# A minibinder against a Rhabditida Dus domain protein

An arginine at the end of a target strand marks this site on the Dus domain-containing protein from Rhabditida. The starting 65-residue minibinder meets it with aspartates, pairs its own third strand with that target strand, and lays its helix against a neighboring target helix.

Target: MDKQKPKFYLAPMVRYSKLAFRQLVRLYDVDCCYTPMIYAKSFLESEYCRSSEFSTIPEDRPLIVQFASDDPFIFASAAELVYKYSSGVDLNCGCPKGQVRSKGFGSILLDRPDHLADIVRQCRAKISDPEFTISLKIRLQYPLDRTVDLCQKVVMSS

Starting binder: DDDFFDPEELLEALEEAAEEFERDKGFGFFAREYEIKSKDKSLRFILFADEDDEDDIEANIVFNN

Modelled complex:
């Protein structure tokens, strides 16, 4: 197992990790930036959502686009839309807020590891580029054996 | 039985990462990366403080082939 030195990441932050702030932090040699969470279904269905929620420039790289979704097809389709304008996608599996969880998104997905694996698998099948990352942002589950189990199931099934 | 990674190694990595993050938290954007490799796959953890509760730790699991 390899340990790496700490790196500077801009986490997905509501309202704060938009393009203007990302441009600022990139002046300080940031290793990677995440967009704020974007609802993937709205992103697919609305040009207004796409133009208002996602903005980038060529110098805004590495960039990971975070989506909220519980549907493998929707997540993979949203990833496809941003593929040429980003470095990867991330599924929000950590948000504990009630309005996110009531839609079936966020931390409620941690109860469905096989479903998470299916989301990753379908996204990987649609975007096979090994340079494009696919990640899940989870909340650590305690005892940590539960988090280990989740990771094993997702890796094995995806 | 069907474990892809050695569960004790993964558990130790997560425990160590969480302990190191707890000691160093307060810098906001700082991330700790850990990588485990097995066969033709690897798993990377990138730890962040929760946006609303700095005592909670979130992890990005990055899937590599």
């Amino acid at each position: 197992m390899d340990k790496q030195k700490p790196k500077f990441y801009l986490a997905p932050m509501v309202r704060y990790s938009k393009l203007a702030f990302r441009q600022l932090v990139r002046l300080y040699d940031v290793d990677c930036c995440y967009t704020p969470m974007i609802y993937a279904k709205s992103f697919l269905e609305s040009e207004y959502c796409r133009s208002s929620e996602f903005s980038t420039i060529p110098e805004d790289r590495p960039l990971i686009v975070q989506f909220a979704s519980d549907d493998p097809f929707i997540f993979a389709s949203a990833a496809e839309l941003v593929y040429k304008y980003s470095s990867g996608v991330d599924l929000n599996c950590g948000c504990p807020k009630g309005q996110v969880r009531s839609k079936g998104f966020g931390s409620i997905l941690l109860d469905r590891p096989d479903h998470l694996a299916d989301i990753v698998r379908q996204c990987r099948a649609k975007i096979s580029d090994p340079e494009f990352t696919i990640s899940l942002k989870i909340r650590l589950q305690y005892p940590l054996d539960r988090t280990v189990d989740l990771c094993q199931k997702v890796v094995m099934s995806s | 039985d069907d474990d892809f990674f050695d569960p004790e190694e993964l558990l130790e990595a997560l425990e160590e990462a969480a302990e190191e993050f707890e000691r160093d938290k307060g810098f906001g954007f700082f991330a700790r990366e850990y990588e485990i490799k097995s066969k033709d796959k690897s798993l990377r953890f990138i730890l962040f403080a929760d946006e609303d509760d700095e005592d909670d730790i979130e992890a990005n699991i990055v899937f590599n082939n």

All structures and effects on binding are computed rather than measured, with each outcome reflecting how a predicted interface is rated. Each variant is made from the baseline, the best design up to that point, and replacements always refer to the binder.

## The helix and the N-terminal loop

P7A scores level with the baseline and is not kept. Proline and alanine at this helix position both only graze target V148 and Q152, so the ring appears to add little.

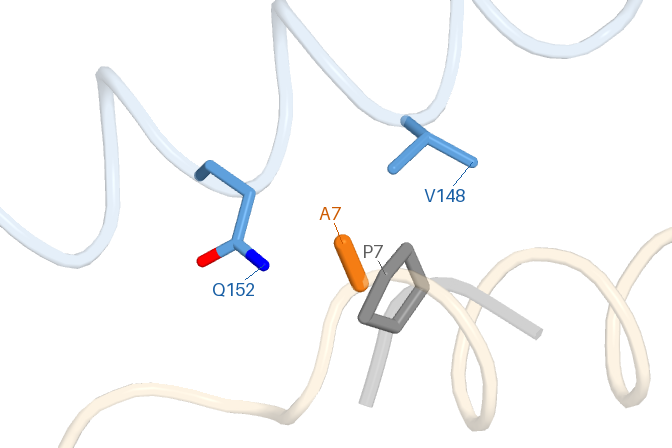
P7A near target V148 and Q152, with the old side chain gray, the new one orange and target residues blue. Only one of the repeated predictions is pictured each time, with dashes for its possible hydrogen bonds; a bond that most other predictions lack is treated as absent in the text.

L10R is predicted to weaken binding. The helix leucine rests against target V148, and with arginine the complex cannot be placed reliably. A long, charged side chain probably suits this nonpolar contact poorly.

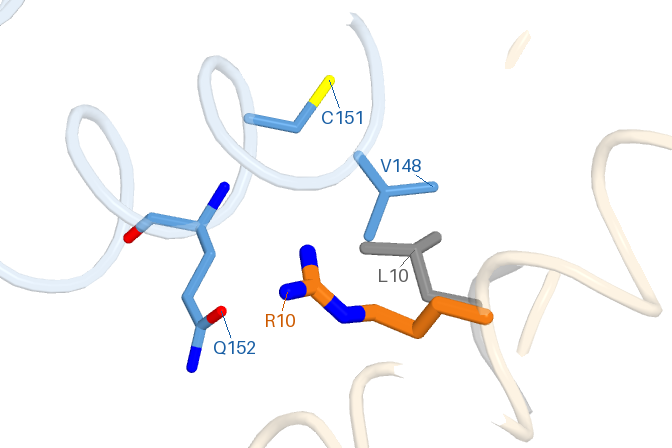
L10R with target V148, C151 and Q152.

F5V+L10K+E16D also scores below the baseline. Originally, loop residue F5 lies against target Q152 and V155, L10 against target V148, and helix residue E16 forms a salt bridge with target K3. The variant has no dependable pose. A positive charge at 10 is again suspect, but the other replacements may contribute.

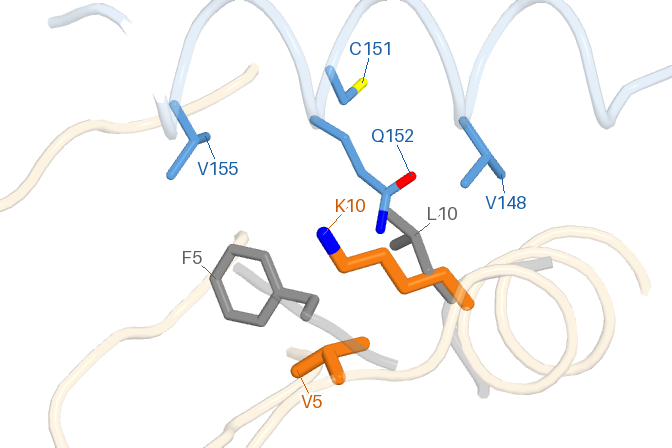
L10K and F5V with target V148, C151, Q152 and V155.

## The first and second strands

R44M leaves predicted binding about the same and is dropped. The second-strand arginine only brushes target Y9, and methionine finds no lasting partner, so the charge seems dispensable.

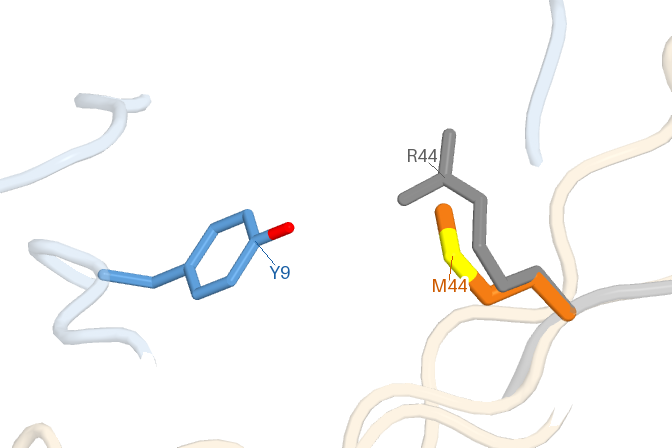
R44M beside target Y9.

I36A likewise ties with the baseline, which stays. Shortening this first-strand side chain removes its contact with target M1, apparently a minor part of the interface.

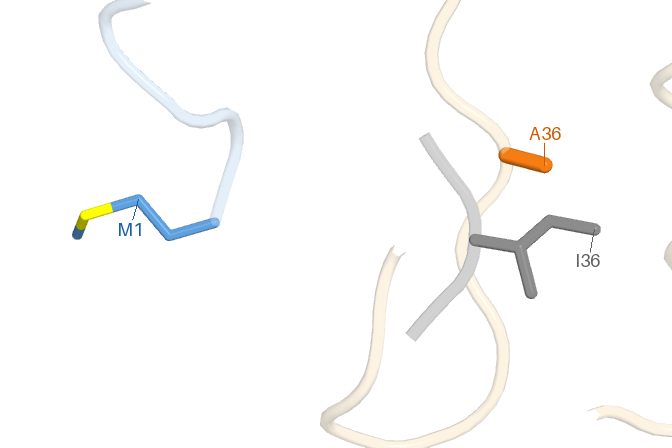
I36A beside target M1.

## The helix face and the paired strand

L11K is predicted to strengthen binding and becomes the baseline. Leucine touches target L144 and V148, whereas lysine keeps the V148 contact and forms a salt bridge with target D145. Unlike the replacements at 10, this charge has an evident partner, which plausibly explains the gain.

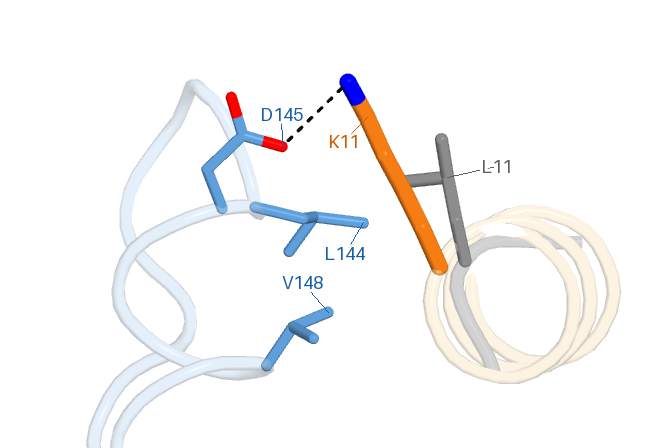
L11K with target L144, D145 and V148.

D50N+A59V+N60V scores above that baseline and is carried forward. At loop position 50, a salt bridge to target R139 becomes a hydrogen bond. In the third strand, V59 keeps alanine's backbone hydrogen bond to target I138 and its contact with target L140. V60 gives up hydrogen bonds to target Y34, D90 and S135 but still sits against target Y34 and K137. Valine favors strand geometry, which may outweigh the lost polar bonds, although no replacement is tested alone.

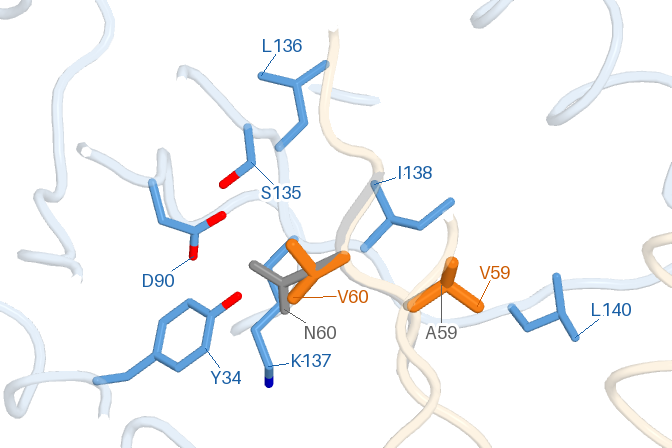
N60V and A59V with target Y34, D90, K137, I138 and L140.

With K11Y+A31S+E58D+V62I, predicted binding strengthens again, and the whole set enters the baseline. Y11 trades the salt bridge for packing against target L144, D145 and V148, plus a hydrogen bond to the L144 backbone. Third-strand D58 keeps the salt bridge to target K137 and adds one to target R139. Loop residue S31 retains its backbone bond to target K7 but loses contact with target Y9, while I62 touches target T133 and S135 as valine does. The broad aromatic contact and the added charge pairing are both plausible causes.

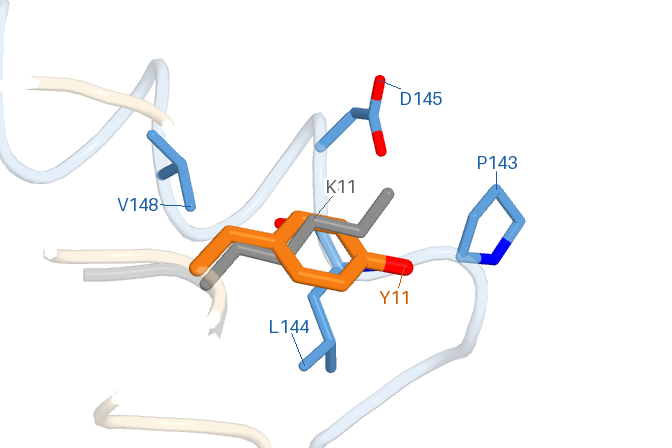
K11Y with target P143, L144, D145 and V148.

F4T+F29K+I57N+I61Q scores far below the baseline. Beforehand, binder F4 touches target V155 and binder F29 touches target F8 and L10, both from loops. I57 and I61 pair their backbones with the target and rest on its L140 and C151, respectively. Making them all polar leaves no reliable pose, probably through lost hydrophobic packing, though the blame cannot be divided.

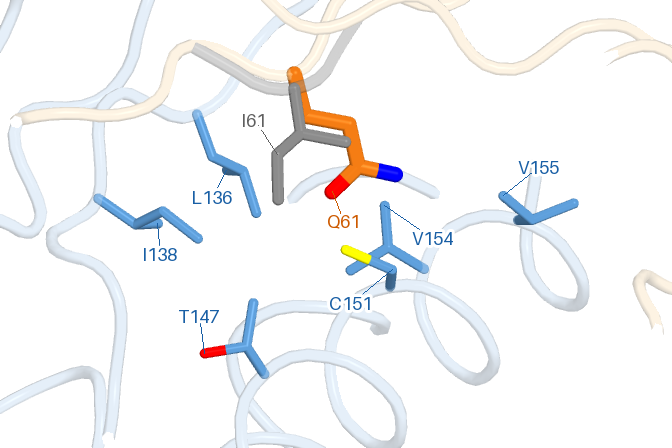
I61Q among target L136, I138, C151 and V154.

## The loops and the strand ends

F5Y+R44L+N50D+E51K is predicted to weaken binding greatly. Y5 preserves the contacts with target Q152 and V155, L44 loses only a faint touch on target T133, and D50 regains a salt bridge to target R139. K51 loses glutamate's light contact with target P12, M13 and V14, and binder F4 loses its backbone bond to target Q152. These modest changes do not explain so large a drop. The charge reversal at 51, in an acidic loop near basic target residues, is one possibility.

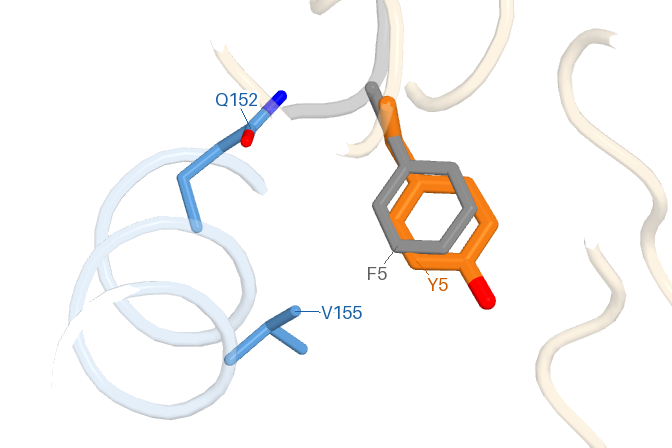
F5Y with target Q152 and V155.

F4Y makes no appreciable difference and is not adopted. Either ring lies against target V155 with the backbone bond to target Q152 intact, so the hydroxyl seems merely tolerated.

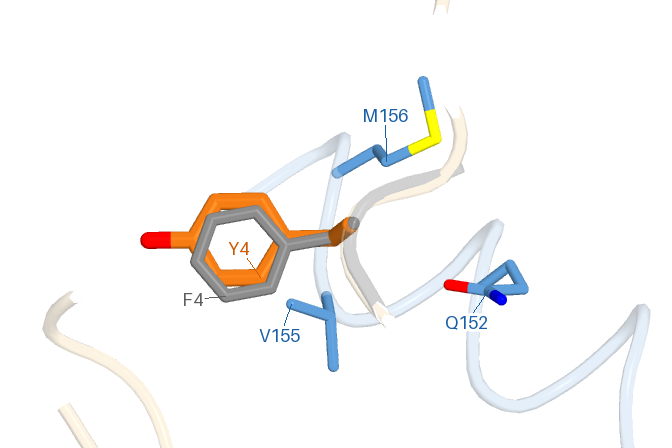
F4Y with target Q152, V155 and M156.

The reversion I62V scores on a par with the baseline, so isoleucine stays. Both branched side chains contact target T133 and S135, suggesting that V62I contributes little to the earlier gain.

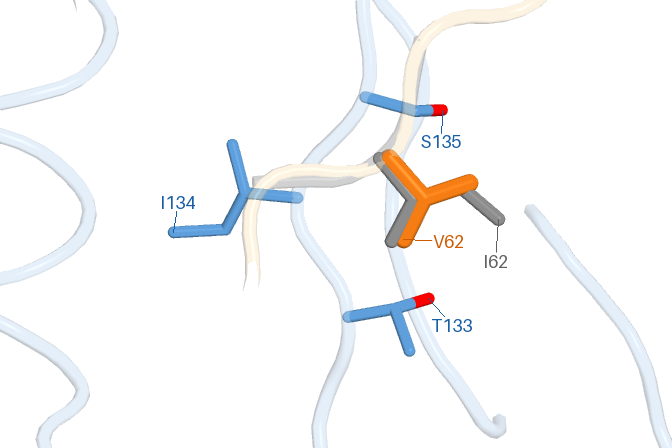
I62V with target T133, I134 and S135.

F5Q+Y34Q+I62M falls below the baseline. Q5 loses the hold on target Q152 and V155, and binder position 34, in the first strand, lets go of target M1 and K3. M62 keeps target S135 but exchanges target T133 for Y9. Losing the aromatic contacts may be the cost, though methionine's effect cannot be separated.

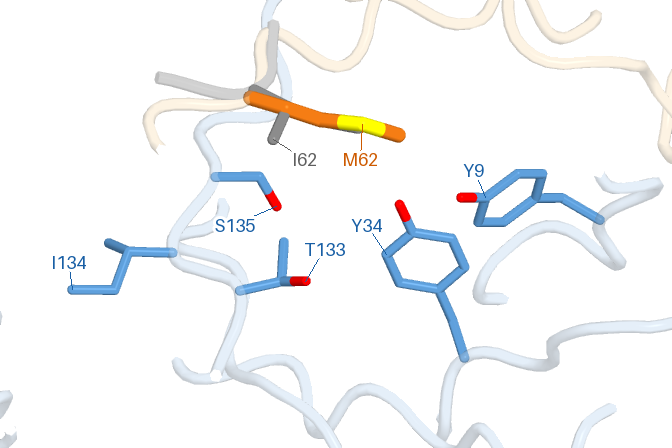
I62M with target Y9, Y34, T133 and S135.

## Around the target's N-terminal segment

Predicted binding is essentially unchanged by E16M, which is set aside. In this baseline the helix glutamate only skims target K3, and methionine makes no stable contact, so there is little to lose.

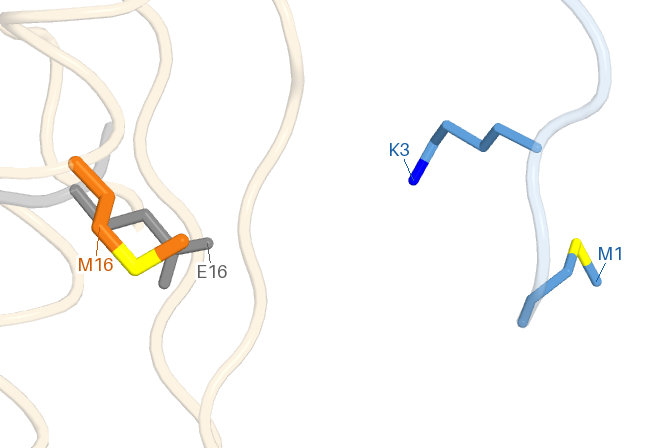
E16M near target M1 and K3.

F29V also matches the baseline and is not retained. Phenylalanine lies against target F8 and L10 and shares a backbone bond with target Y9, while valine keeps none of this. Binder S31 picks up a hydrogen bond to that Y9 backbone, which may compensate.

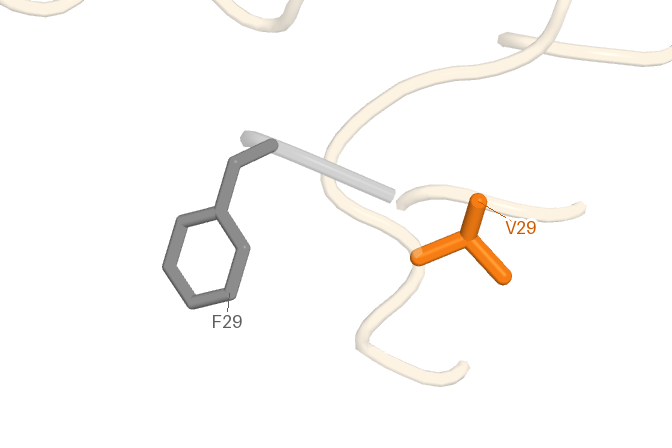
F29V with the old binder laid onto the new pose and no target residue close enough to draw.

A13G scores above the baseline and replaces it. The helix alanine touches target M1, and glycine has no steady partner. Elsewhere, binder F29 gains a backbone bond to target A11, and binder F5 and E15 gain packing against target Q152 and L144, respectively. Binder K41 and L43 lose their contacts with target V155. Glycine usually destabilizes helices, so the benefit may come indirectly, from a shift in how the binder sits.

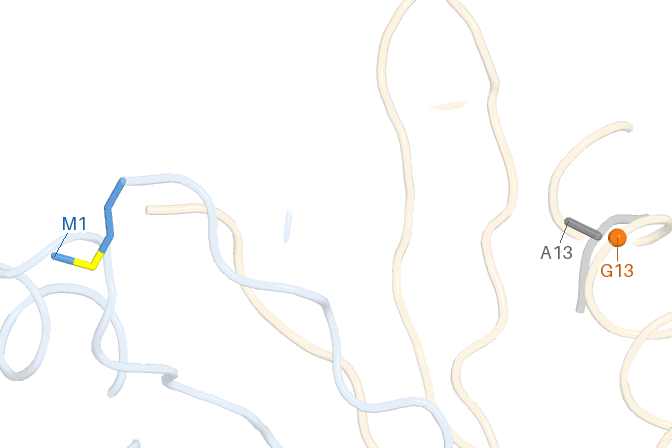
A13G near target M1.

## The rim of the interface

D56I is neutral in the predictions, and aspartate stays. Isoleucine in this loop still leans on target R139, but the salt bridges to it from binder positions 56 and 58 both disappear. Charge pairing with this arginine therefore appears nonessential.

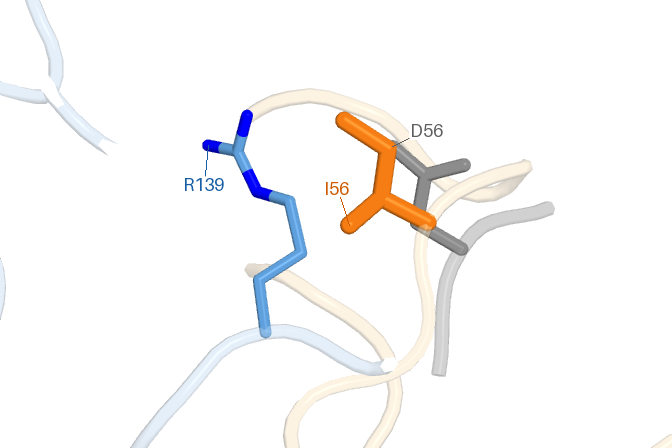
D56I beside target R139.

S38L is predicted to weaken binding. Neither side chain at this first-strand position holds a target contact. However, binder F4 and F5 lose their backbone bonds to target Q152 while new packing forms around target C151, suggesting an unfavorable rearrangement.

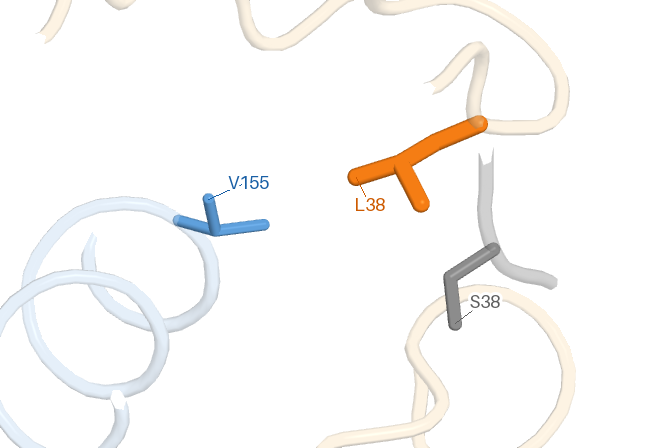
S38L near target V155, with the old binder laid onto the new pose.

E22R scores about even with the baseline and is not kept. The helix glutamate has no regular target partner, and arginine only just reaches target Y142, apparently too lightly to matter.

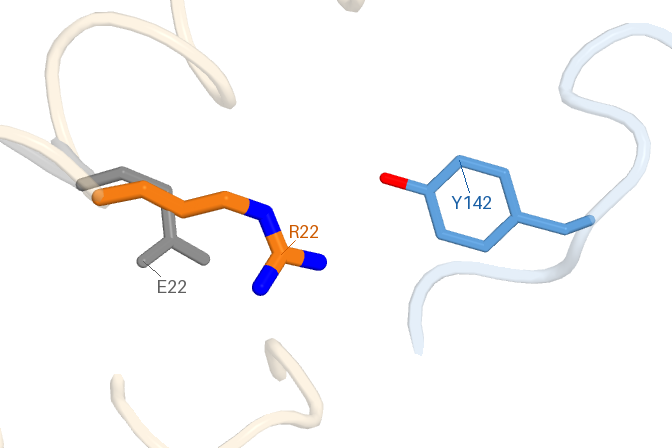
E22R near target Y142.

## The whole interface

The best design is the baseline established by A13G. It carries L11Y+A13G+A31S+D50N+E58D+A59V+N60V+V62I, scores far above the start, and has a confidently predicted interface.

Final binder: DDDFFDPEELYEGLEEAAEEFERDKGFGFFSREYEIKSKDKSLRFILFANEDDEDDIDVVIIFNN

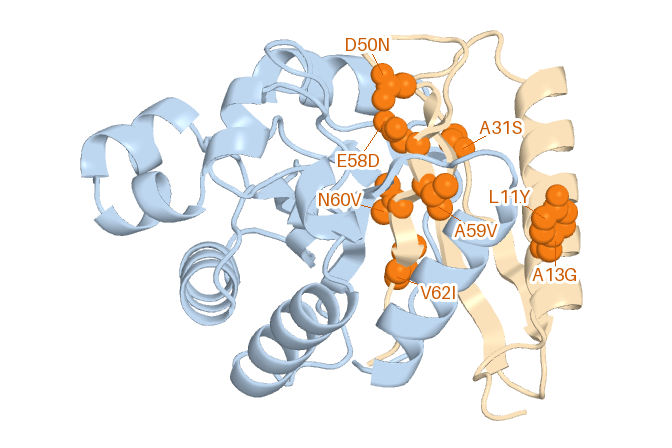
The final complex, with the target pale blue, the binder pale orange and side chains that differ from the start as orange spheres.

The predictions favor a binder that extends the target's sheet with a largely nonpolar, β-branched strand. Binder I57, V59 and I61 pair their backbones with target L140, I138 and L136. Binder V60 covers target Y34 and K137, and binder F63 settles among target V120, L136, V154 and V155. Aspartates at binder 56 and 58 complement target K137 and R139, although the salt bridges to R139 can be spared.

Along the target helix, the favored design has aromatic rings at binder 4 and 5 against target V155, leucine at 10 against target V148, and tyrosine at 11 across target L144, D145 and V148. Glycine is preferred to alanine at binder 13, and either valine or isoleucine serves at 62.

The predictions argue against a positive charge at binder 10 and leucine at 38. With less certainty about the individual culprits, they also disfavor making several hydrophobic contact residues polar at once, and the combination that reverses the charge at binder 51.